# Fitting a nanobody to a mixed helix and strand surface

A surface where greasy side chains lie among charged ones poses a chemical problem: a binder must cover the nonpolar atoms without stripping water from charges it cannot pair. This site, on a DHHA1 domain-containing protein from flowering plants (Mesangiospermae), mixed methionine, isoleucine and phenylalanine with acidic and basic residues across helices, loops and a strand.

Target, possibly a single domain of the protein: MQKAVKVATEMADTAIADGKAFCISPIDVGLDPAAAREAVVKVMEKKGLPIMVFSKDAVTNKAVVYAGVPVNGDTSKGLEVSEWLTAALGPIKGRCGKGKGGLAQGQGTHATHMKEAMDIATEFASMKLR

Starting nanobody (VHH): QVQLQESGGGVVGPGGSLRLACAFSGRTDNIALLAWFRQTPGEERDFVAAIDWKEGLQSYGDFVEGRFTITRDNAKNTVNLQMNFLKPEDTADYYCAAIVLDDDDFISFYWGQGTQVTVSS

The two are predicted to dock like this:
């Protein structure tokens, strides 16, 4: 059962219903970047919108963040996945990997600030996708 | 590497206005985003407003409802928050924050010291 894909899909449906052009979703996959990637890719395939997912491990105070921006949906929109991830990783003192193909990932060591990270991710996408 | 200094807080009556300023110094060529957050005692910090440094694009928290305006002055290295039609609910410590891309893919997040806004009924 792909609970993370289901949660992310439901969050994407809520975002669309609210008139948003992107989705920010917490998911529960621990620090597993492959599971986070699967959630991002599946939601983009199904819904066609940018998505960023956050998963934390409370024991280690760490988080994994995975982001995707569809390459063929809004090519003129100005939301760059690496810039989006960079903004989101700030509050959790993150480190990002190199993005490619509209996908990027990172991790942070201050997961207690994940709310601030998700707020920044939301507002960054909002300002870029106008 | 980046230092933030807020100013402009104070006490004002309902419906009044205040202008907050955030001066930043140090290396400024790698700032990605500047933001204002606010916090009341015992609560989490709430997003207020943000401006991307490069293009000047703005975003606001829903509670702002068009009452606040964030602006930048790149020549003076400042970001301002004009707050109009203030309500008692706006009483909080207001913090400036900066997201900075440091060397080797590290991202740093800097907070200022905060400036108190009090809207007395």
């Amino acid at each position: 059962m792909q609970k993370a894909v289901k949660v992310a899909t439901e969050m994407a449906d809520t975002a669309i219903a609210d008139g948003k052009a992107f989705c920010i979703s917490p998911i529960d996959v621990g620090l597993d970047p492959a599971a986070a990637r699967e959630a991002v890719v599946k939601v983009m395939e199904k819904k066609g919108l940018p998505i960023m997912v956050f998963s934390k491990d409370a024991v280690t105070n760490k988080a994994v963040v995975y982001a995707g921006v569809p390459v063929n949906g809004d090519t003129s929109k100005g939301l760059e996945v690496s810039e989006w991830l960079t903004a989101a990783l700030g509050p959790i003192k993150g480190r990002c990997g190199k993005g490619k193909g509209g996908l990027a990932q990172g991790q942070g060591t201050h997961a207690t600030h994940m709310k601030e990270a998700m707020d920044i991710a939301t507002e960054f996408a909002s300002m870029k996708l106008r | 590497q980046v230092q933030l200094q807020e100013s402009g807080g104070g006490v004002v009556g309902p419906g009044g206005s205040l202008r907050l300023a955030c001066a930043f110094s140090g290396r400024t060529d790698n700032i990605a985003l500047l933001a204002w957050f606010r916090q009341t005692p015992g609560e989490e910090r709430d997003f207020v407003a943000a401006i991307d440094w490069k293009e000047g694009l703005q975003s606001y928290g829903d509670f702002v409802e068009g009452r606040f305006t964030i602006t930048r002055d790149n020549a003076k290295n400042t970001v301002n928050l004009q707050m109009n039609f203030l309500k008692p609910e706006d009483t909080a410590d207001y913090y400036c924050a900066a997201i900075v891309l440091d060397d080797d893919d590290f991202i740093s997040f800097y907070w200022g010291q905060g400036t108190q806004v009090t809207v007395s009924s």

All structures and effects on binding were computed, the effects being judgments drawn from how a structure prediction model rated the interface, and nothing was measured. Each round altered the parent sequence, meaning the best design so far. Substitutions always refer to the binder, and numbering runs sequentially along each chain rather than by an antibody scheme.

## 1. Gln58Thr

Gln58, in CDR2, made a backbone hydrogen bond to the target's Arg130. With threonine there, predicted affinity was essentially unchanged, and the parent stayed. Thr58 made the same bond, as one would expect of a contact that uses the main chain.

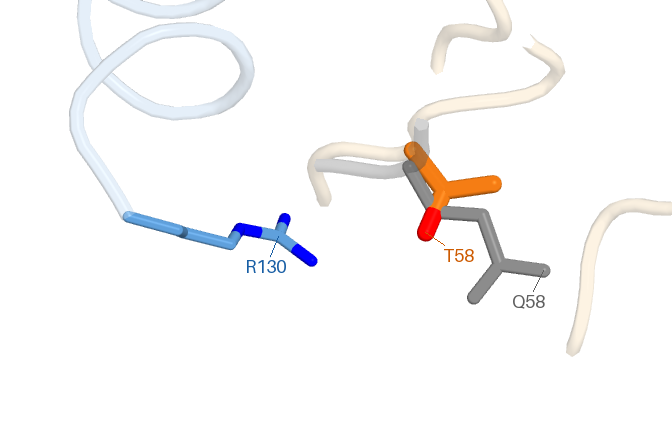
Gln58Thr beside the target's Arg130, with the old side chain gray, the new one orange and target residues blue. Dashes in these pictures mark polar contacts in a single prediction; a bond that most other predictions lack is treated as absent in the text.

## 2. Gln58Val + Ser59Val

Beside Gln58 and its bond to the target's Arg130, Ser59 hydrogen-bonded to the target's Glu123 and lay against Glu123 and Met127. Computed binding fell sharply, and the pair was dropped. The model could not place the binder reliably. Valine lacks serine's hydroxyl and branches close to the backbone, either of which might have mattered, but neither substitution was tested alone.

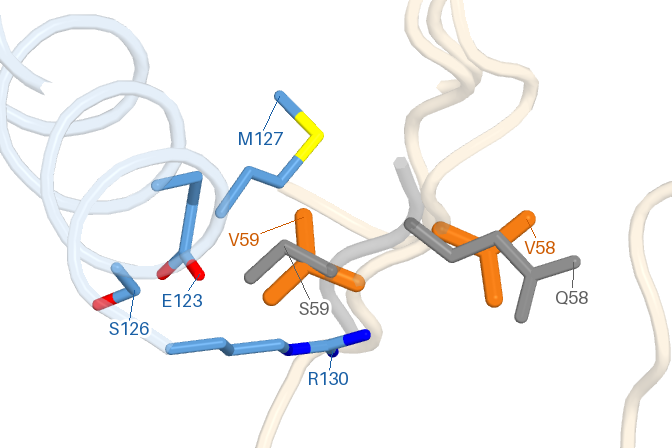
Gln58Val + Ser59Val with the target's Glu123, Ser126, Met127 and Arg130.

## 3. Ala50His

Ala50, in CDR2, only grazed the target's Met127. The histidine variant was predicted to bind far worse and was discarded. No dependable binding arrangement emerged. A rigid, polar ring may have been a poor match for the space next to that methionine.

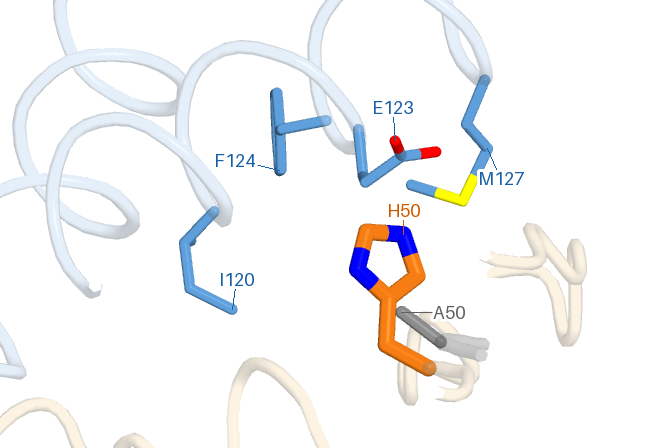
Ala50His with the target's Ile120, Glu123, Phe124 and Met127.

## 4. Ile99Met + Phe109Arg

In CDR3, Ile99 rested on the target's Ala87, Gly90 and Ile120, while Phe109 covered Gly90 and Pro91 and made a backbone hydrogen bond to Lys93. The modelled interface deteriorated badly, so the parent was retained. The binder's placement became uncertain. Putting a charge over a nonpolar patch was one plausible cost, though the change at 99 could also have contributed.

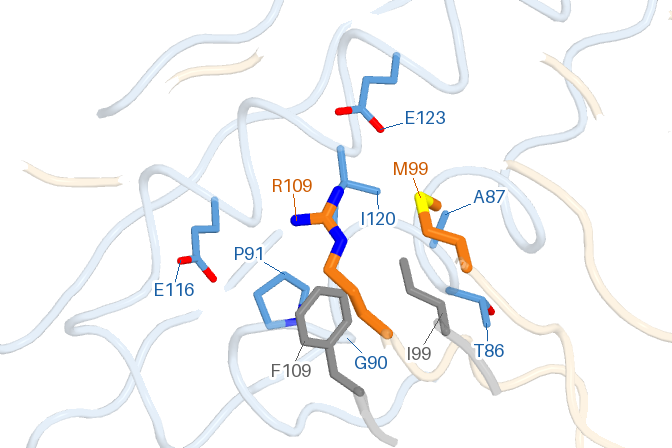
Ile99Met + Phe109Arg among target residues including Ala87, Gly90, Pro91 and Ile120.

## 5. Phe106Tyr

The CDR3 residue Phe106 leaned on the target's Arg95. Tyrosine left computed binding about level and was not adopted. It preserved the packing and added a hydrogen bond to Arg95. An exposed hydrogen bond often gains little, because it replaces bonds to water, and that may have applied here.

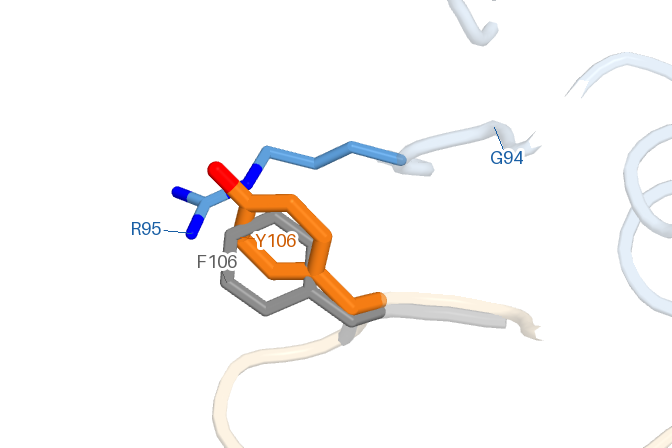
Phe106Tyr next to the target's Gly94 and Arg95.

## 6. Ser59Thr + Phe109His

Ser59 contacted the target's Glu123 and Met127, and Phe109 its Gly90, Pro91 and Lys93. Predicted affinity was much lower, and neither substitution was kept. The model settled on no trustworthy complex. As in earlier rounds, position 59 had received a branched residue and position 109 a more polar one, but their effects could not be separated.

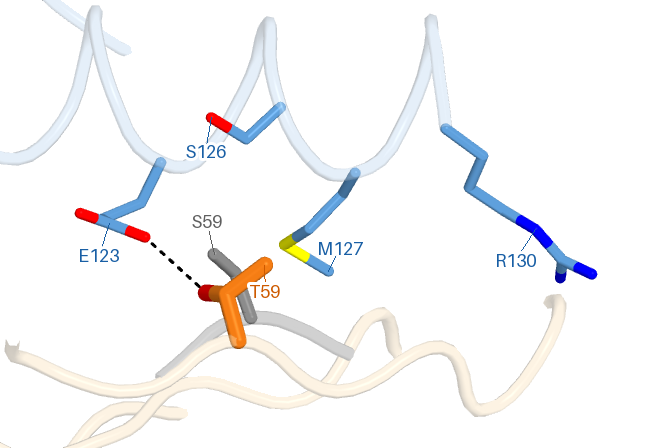
Ser59Thr with the target's Glu123, Ser126, Met127 and Arg130.

## 7. Glu55Leu

Glu55, in CDR2, formed a salt bridge with the target's Lys128. The leucine variant was predicted to bind about as well as the parent, which remained in place. Leu55 hardly reached the lysine, so the salt bridge had apparently contributed little.

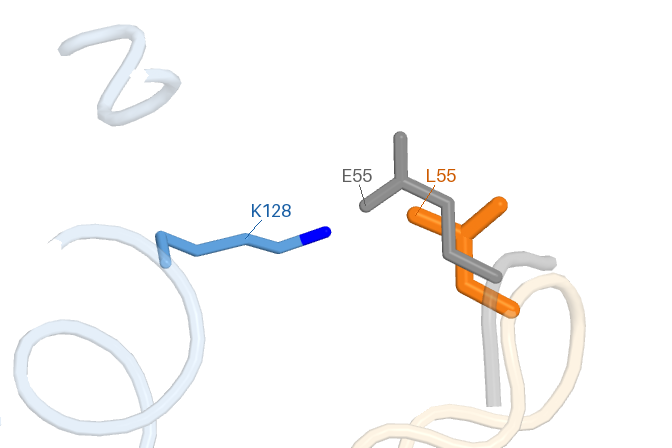
Glu55Leu near the target's Lys128.

## 8. Asp52Leu

Asp52, also in CDR2, lay against the target's Met127 and paired its charge with Lys128. The modelled interface improved, and this variant became the parent sequence.

Leu52 packed against the target's Phe124, Met127 and Lys128. Elsewhere, the binder's Leu33 lost contact with Met127, Leu57 with Lys128, and Ile99 with Ile120. Leucine resembles aspartate in shape but is much easier to remove from water, so covering the Phe124 and Met127 patch probably outweighed the lost ion pair.

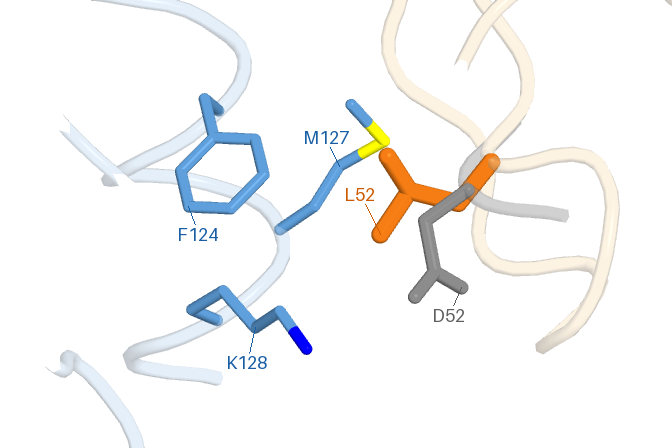
Asp52Leu with the target's Phe124, Met127 and Lys128.

## 9. Ala50Arg

In the new parent, Ala50 still just brushed the target's Met127. With arginine, computed binding went down steeply, and alanine stayed. No reliable complex was obtained. Taken with histidine, this suggested that polar groups were hard to accommodate here, even near the target's acidic Glu123.

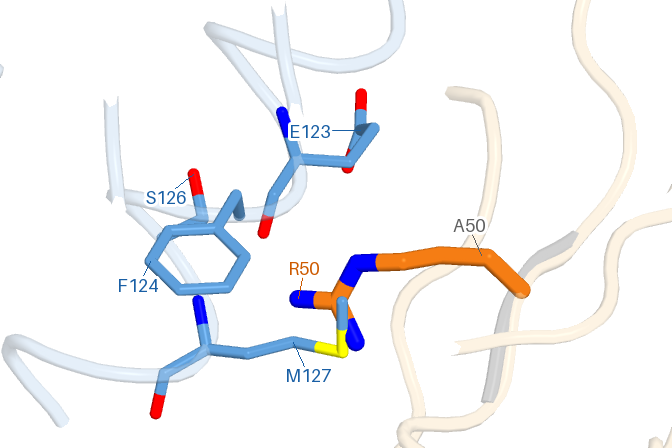
Ala50Arg laid onto the earlier design's pose, with the target's Glu123, Phe124, Ser126 and Met127.

## 10. Leu52Asn + Asp105Gly

Leu52 sat on the target's Phe124, Met127 and Lys128, while Asp105 in CDR3 lightly touched Gly94, Arg95 and Cys96. The pair was predicted to bind much worse and was set aside.

Asn52 only skimmed Met127 and Lys128, and Gly105 held no stable contact. New packing of the binder's Leu33, Ile99 and Ile107, on the target's Met127, Ile120 and Gly90 respectively, did not compensate. Uncovering Phe124 was a likely cost, although this round could not exclude an effect of the glycine.

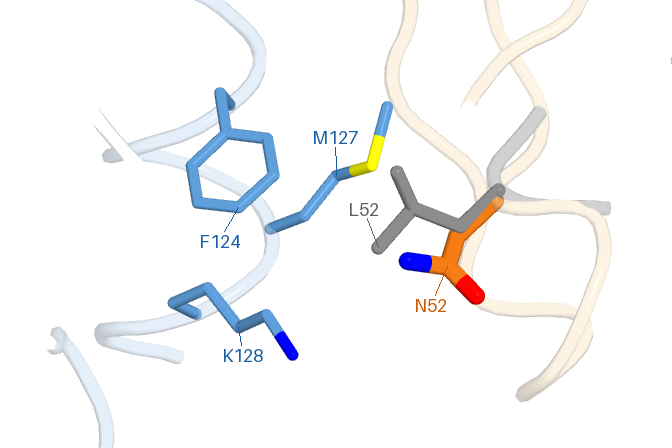
Leu52Asn with the target's Phe124, Met127 and Lys128.

## 11. Glu55Arg + Ile99Lys

Glu55 paired with the target's Lys128, and Ile99 touched its Ala87. Predicted affinity dropped a long way, leaving the parent unchanged. The model gave no credible docking. Arg55 might have repelled Lys128, or Lys99 might have carried a charge into nonpolar surroundings, or both.

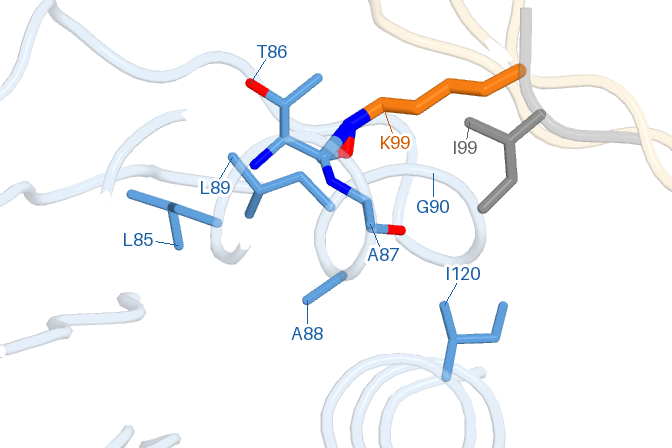
Ile99Lys beside the target's residues Leu85 to Gly90 and Ile120.

## 12. Ala35Phe + Leu52Gln

Ala35, in CDR1, made glancing contact with the target's Ile120, and Leu52 covered Phe124, Met127 and Lys128. The modelled interface deteriorated severely, and the pair was not carried forward.

Phe35 packed on Ile120, while Gln52 retained only Met127. The binder's Leu33 gained the target's Phe124 and its Phe109 gained Ile120, but Leu57 lost Met127. The result fitted a nonpolar preference at 52, though the bulk of Phe35 might equally have shifted the binder.

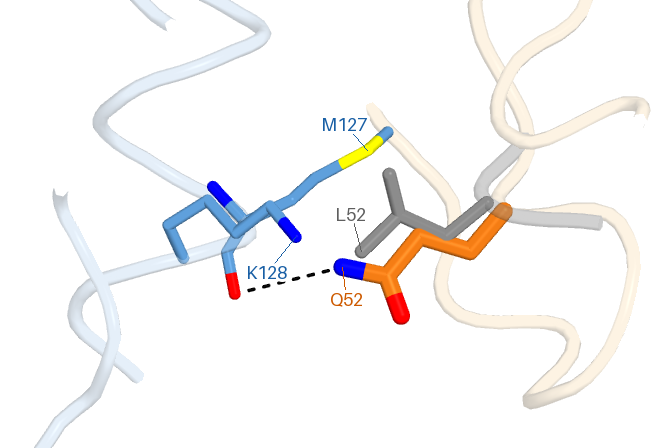
Leu52Gln with the target's Met127 and Lys128, the old binder laid onto the new pose.

## 13. Leu57Glu + Phe109Met

Leu57, in CDR2, rested on the target's Met127, and Phe109 on Gly90 and Pro91. Computed binding went up, and both substitutions entered the parent sequence.

Glu57 stayed against Met127 and added a salt bridge to the target's Arg130. Met109 kept Gly90 and Pro91, reached Ile120, and formed a main-chain hydrogen bond with Gly90. The binder's Phe106 and Ile107 also gained packing on Lys93 and Gly90, respectively. A flexible nonpolar side chain may have let CDR3 settle closer, and glutamate complemented a basic edge of the site, but the credit belonged to the pair.

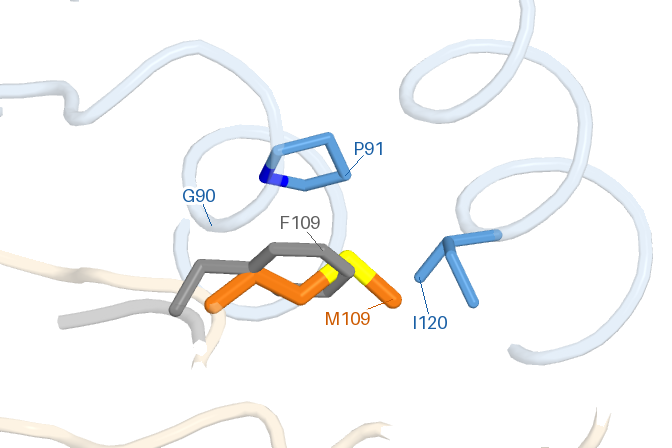
Phe109Met with the target's Gly90, Pro91 and Ile120.

## 14. Asp105Trp + Ile107Tyr

Asp105 now formed a salt bridge with the target's Arg95 and a main-chain hydrogen bond with Cys96. Ile107 nestled against Thr86, Leu89 and Gly90 and paired its backbone with Gly94. The variant was predicted to bind worse and was rejected.

Trp105 scarcely met Cys96, Tyr107 packed only on Thr86 and Ala87, and the binder's Met109 lost its packing on Gly90. Both backbone bonds to the strand were gone, suggesting that one or both large rings had displaced the loop.

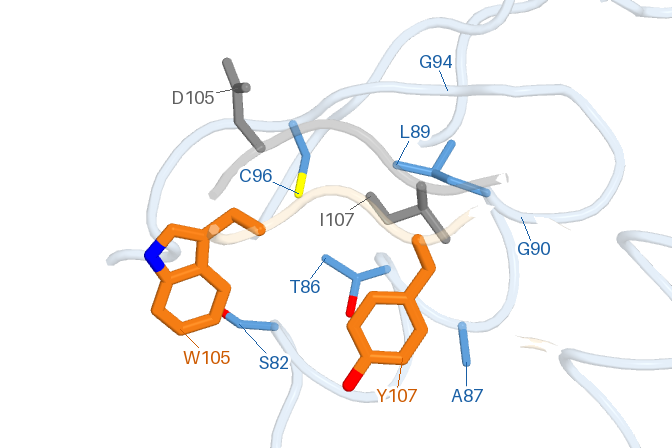
Asp105Trp + Ile107Tyr with target residues including Thr86, Ala87, Leu89, Gly90, Gly94 and Cys96.

## 15. Ser108Arg

Ser108, in CDR3, was at the fringe of the target's Gly90 and Lys93. Predicted affinity was lower with arginine, so serine remained. Arg108 packed against Lys93, and bringing like charges together may have cost more than the packing returned.

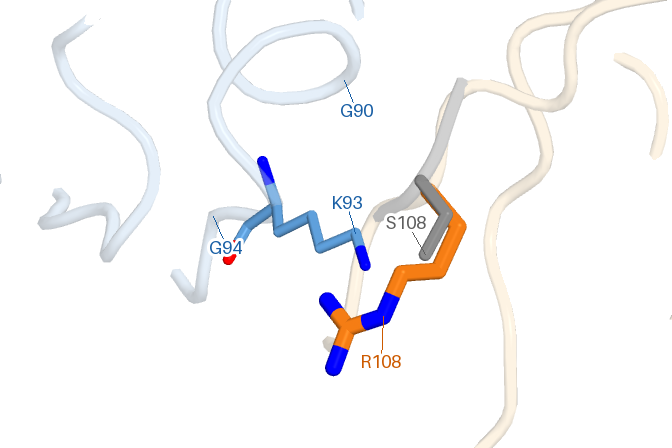
Ser108Arg with the target's Gly90, Lys93 and Gly94.

## 16. Ala32Ile + Ala50Met

Ala32, in CDR1, had no persistent target contact, and Ala50 only grazed the target's Met127. The modelled interface improved, and the pair joined the parent sequence.

Ile32 just reached the target's Thr86, whereas Met50 packed on Glu123, Phe124 and Met127. The binder's Phe47 gained Ile120, and Glu57 moved its salt bridge from Arg130 to Lys128, which Leu52 and Glu55 released. The contacts pointed to Met50 as the main contributor, though it was not tested alone. Set beside histidine and arginine, methionine suggested that this space could take a larger side chain if it was flexible and nonpolar.

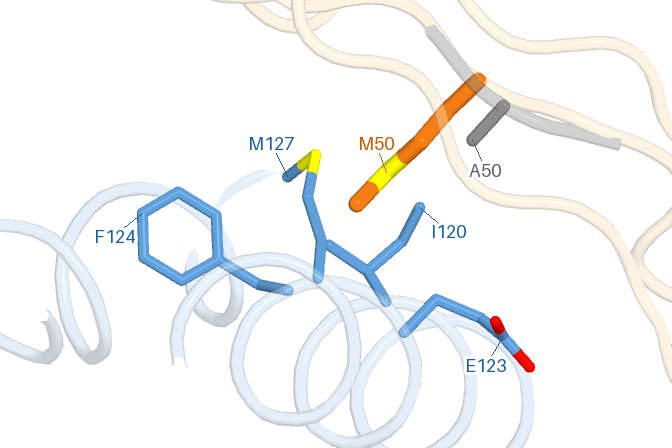
Ala50Met with the target's Ile120, Glu123, Phe124 and Met127.

## 17. Asp105Gly

Asp105 still held its salt bridge to the target's Arg95 and its backbone bond to Cys96. Computed binding barely moved, and the parent was kept.

Gly105 only brushed Gly94 and Arg95. The binder's Asp104 gained a backbone hydrogen bond to Arg95, perhaps compensating, while Met109 lost its packing on Gly90. The aspartate at 105 thus seemed dispensable, which made Asn52 the likelier cause of the loss in round 10, although the parents differed.

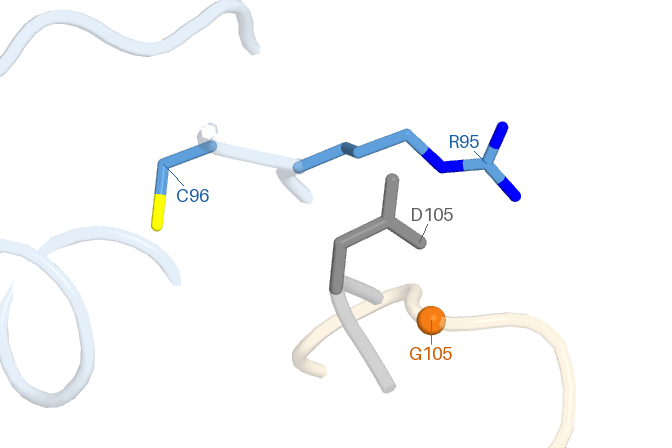
Asp105Gly beside the target's Arg95 and Cys96.

## What the predictions favored

The best design came from round 16, carried Ala32Ile + Ala50Met + Asp52Leu + Leu57Glu + Phe109Met, and was predicted to bind far better than the start, with a confidently modelled interface.

Final nanobody: QVQLQESGGGVVGPGGSLRLACAFSGRTDNIILLAWFRQTPGEERDFVAMILWKEGEQSYGDFVEGRFTITRDNAKNTVNLQMNFLKPEDTADYYCAAIVLDDDDFISMYWGQGTQVTVSS

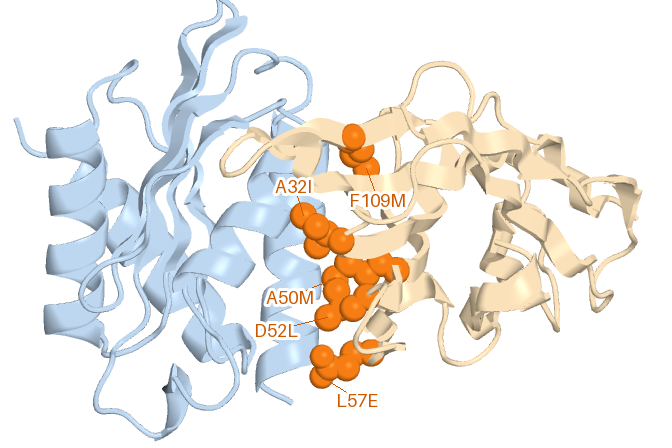
The whole final complex, with the target pale blue, the binder pale orange and side chains that differ from the start as orange spheres.

The predictions favored nonpolar cover for the target's Phe124 and Met127, supplied by leucine at binder position 52 and flexible methionine at 50. Around that patch, small, polar Ser59 bonded to the target's Glu123 and acidic Glu57 met Lys128. The framework residues Phe37 and Phe47, never varied, covered the target's Ile120 along the same helix.

In CDR3, the favored arrangement put aliphatic Ile99, Ile107 and Met109 against the target's Thr86 to Pro91 stretch, with backbone bonds to Gly90 and Gly94. Positions 55, 58, 105 and 106 each tolerated a replacement, and gaining or losing an individual polar contact often changed little.

The predictions argued against polar or charged residues at 50 and positive charge at 108. Evidence from paired substitutions also cautioned, less firmly, against amides at 52, branching at 59, lysine or methionine at 99, polar residues at 109, and large rings at 35, 105 and 107.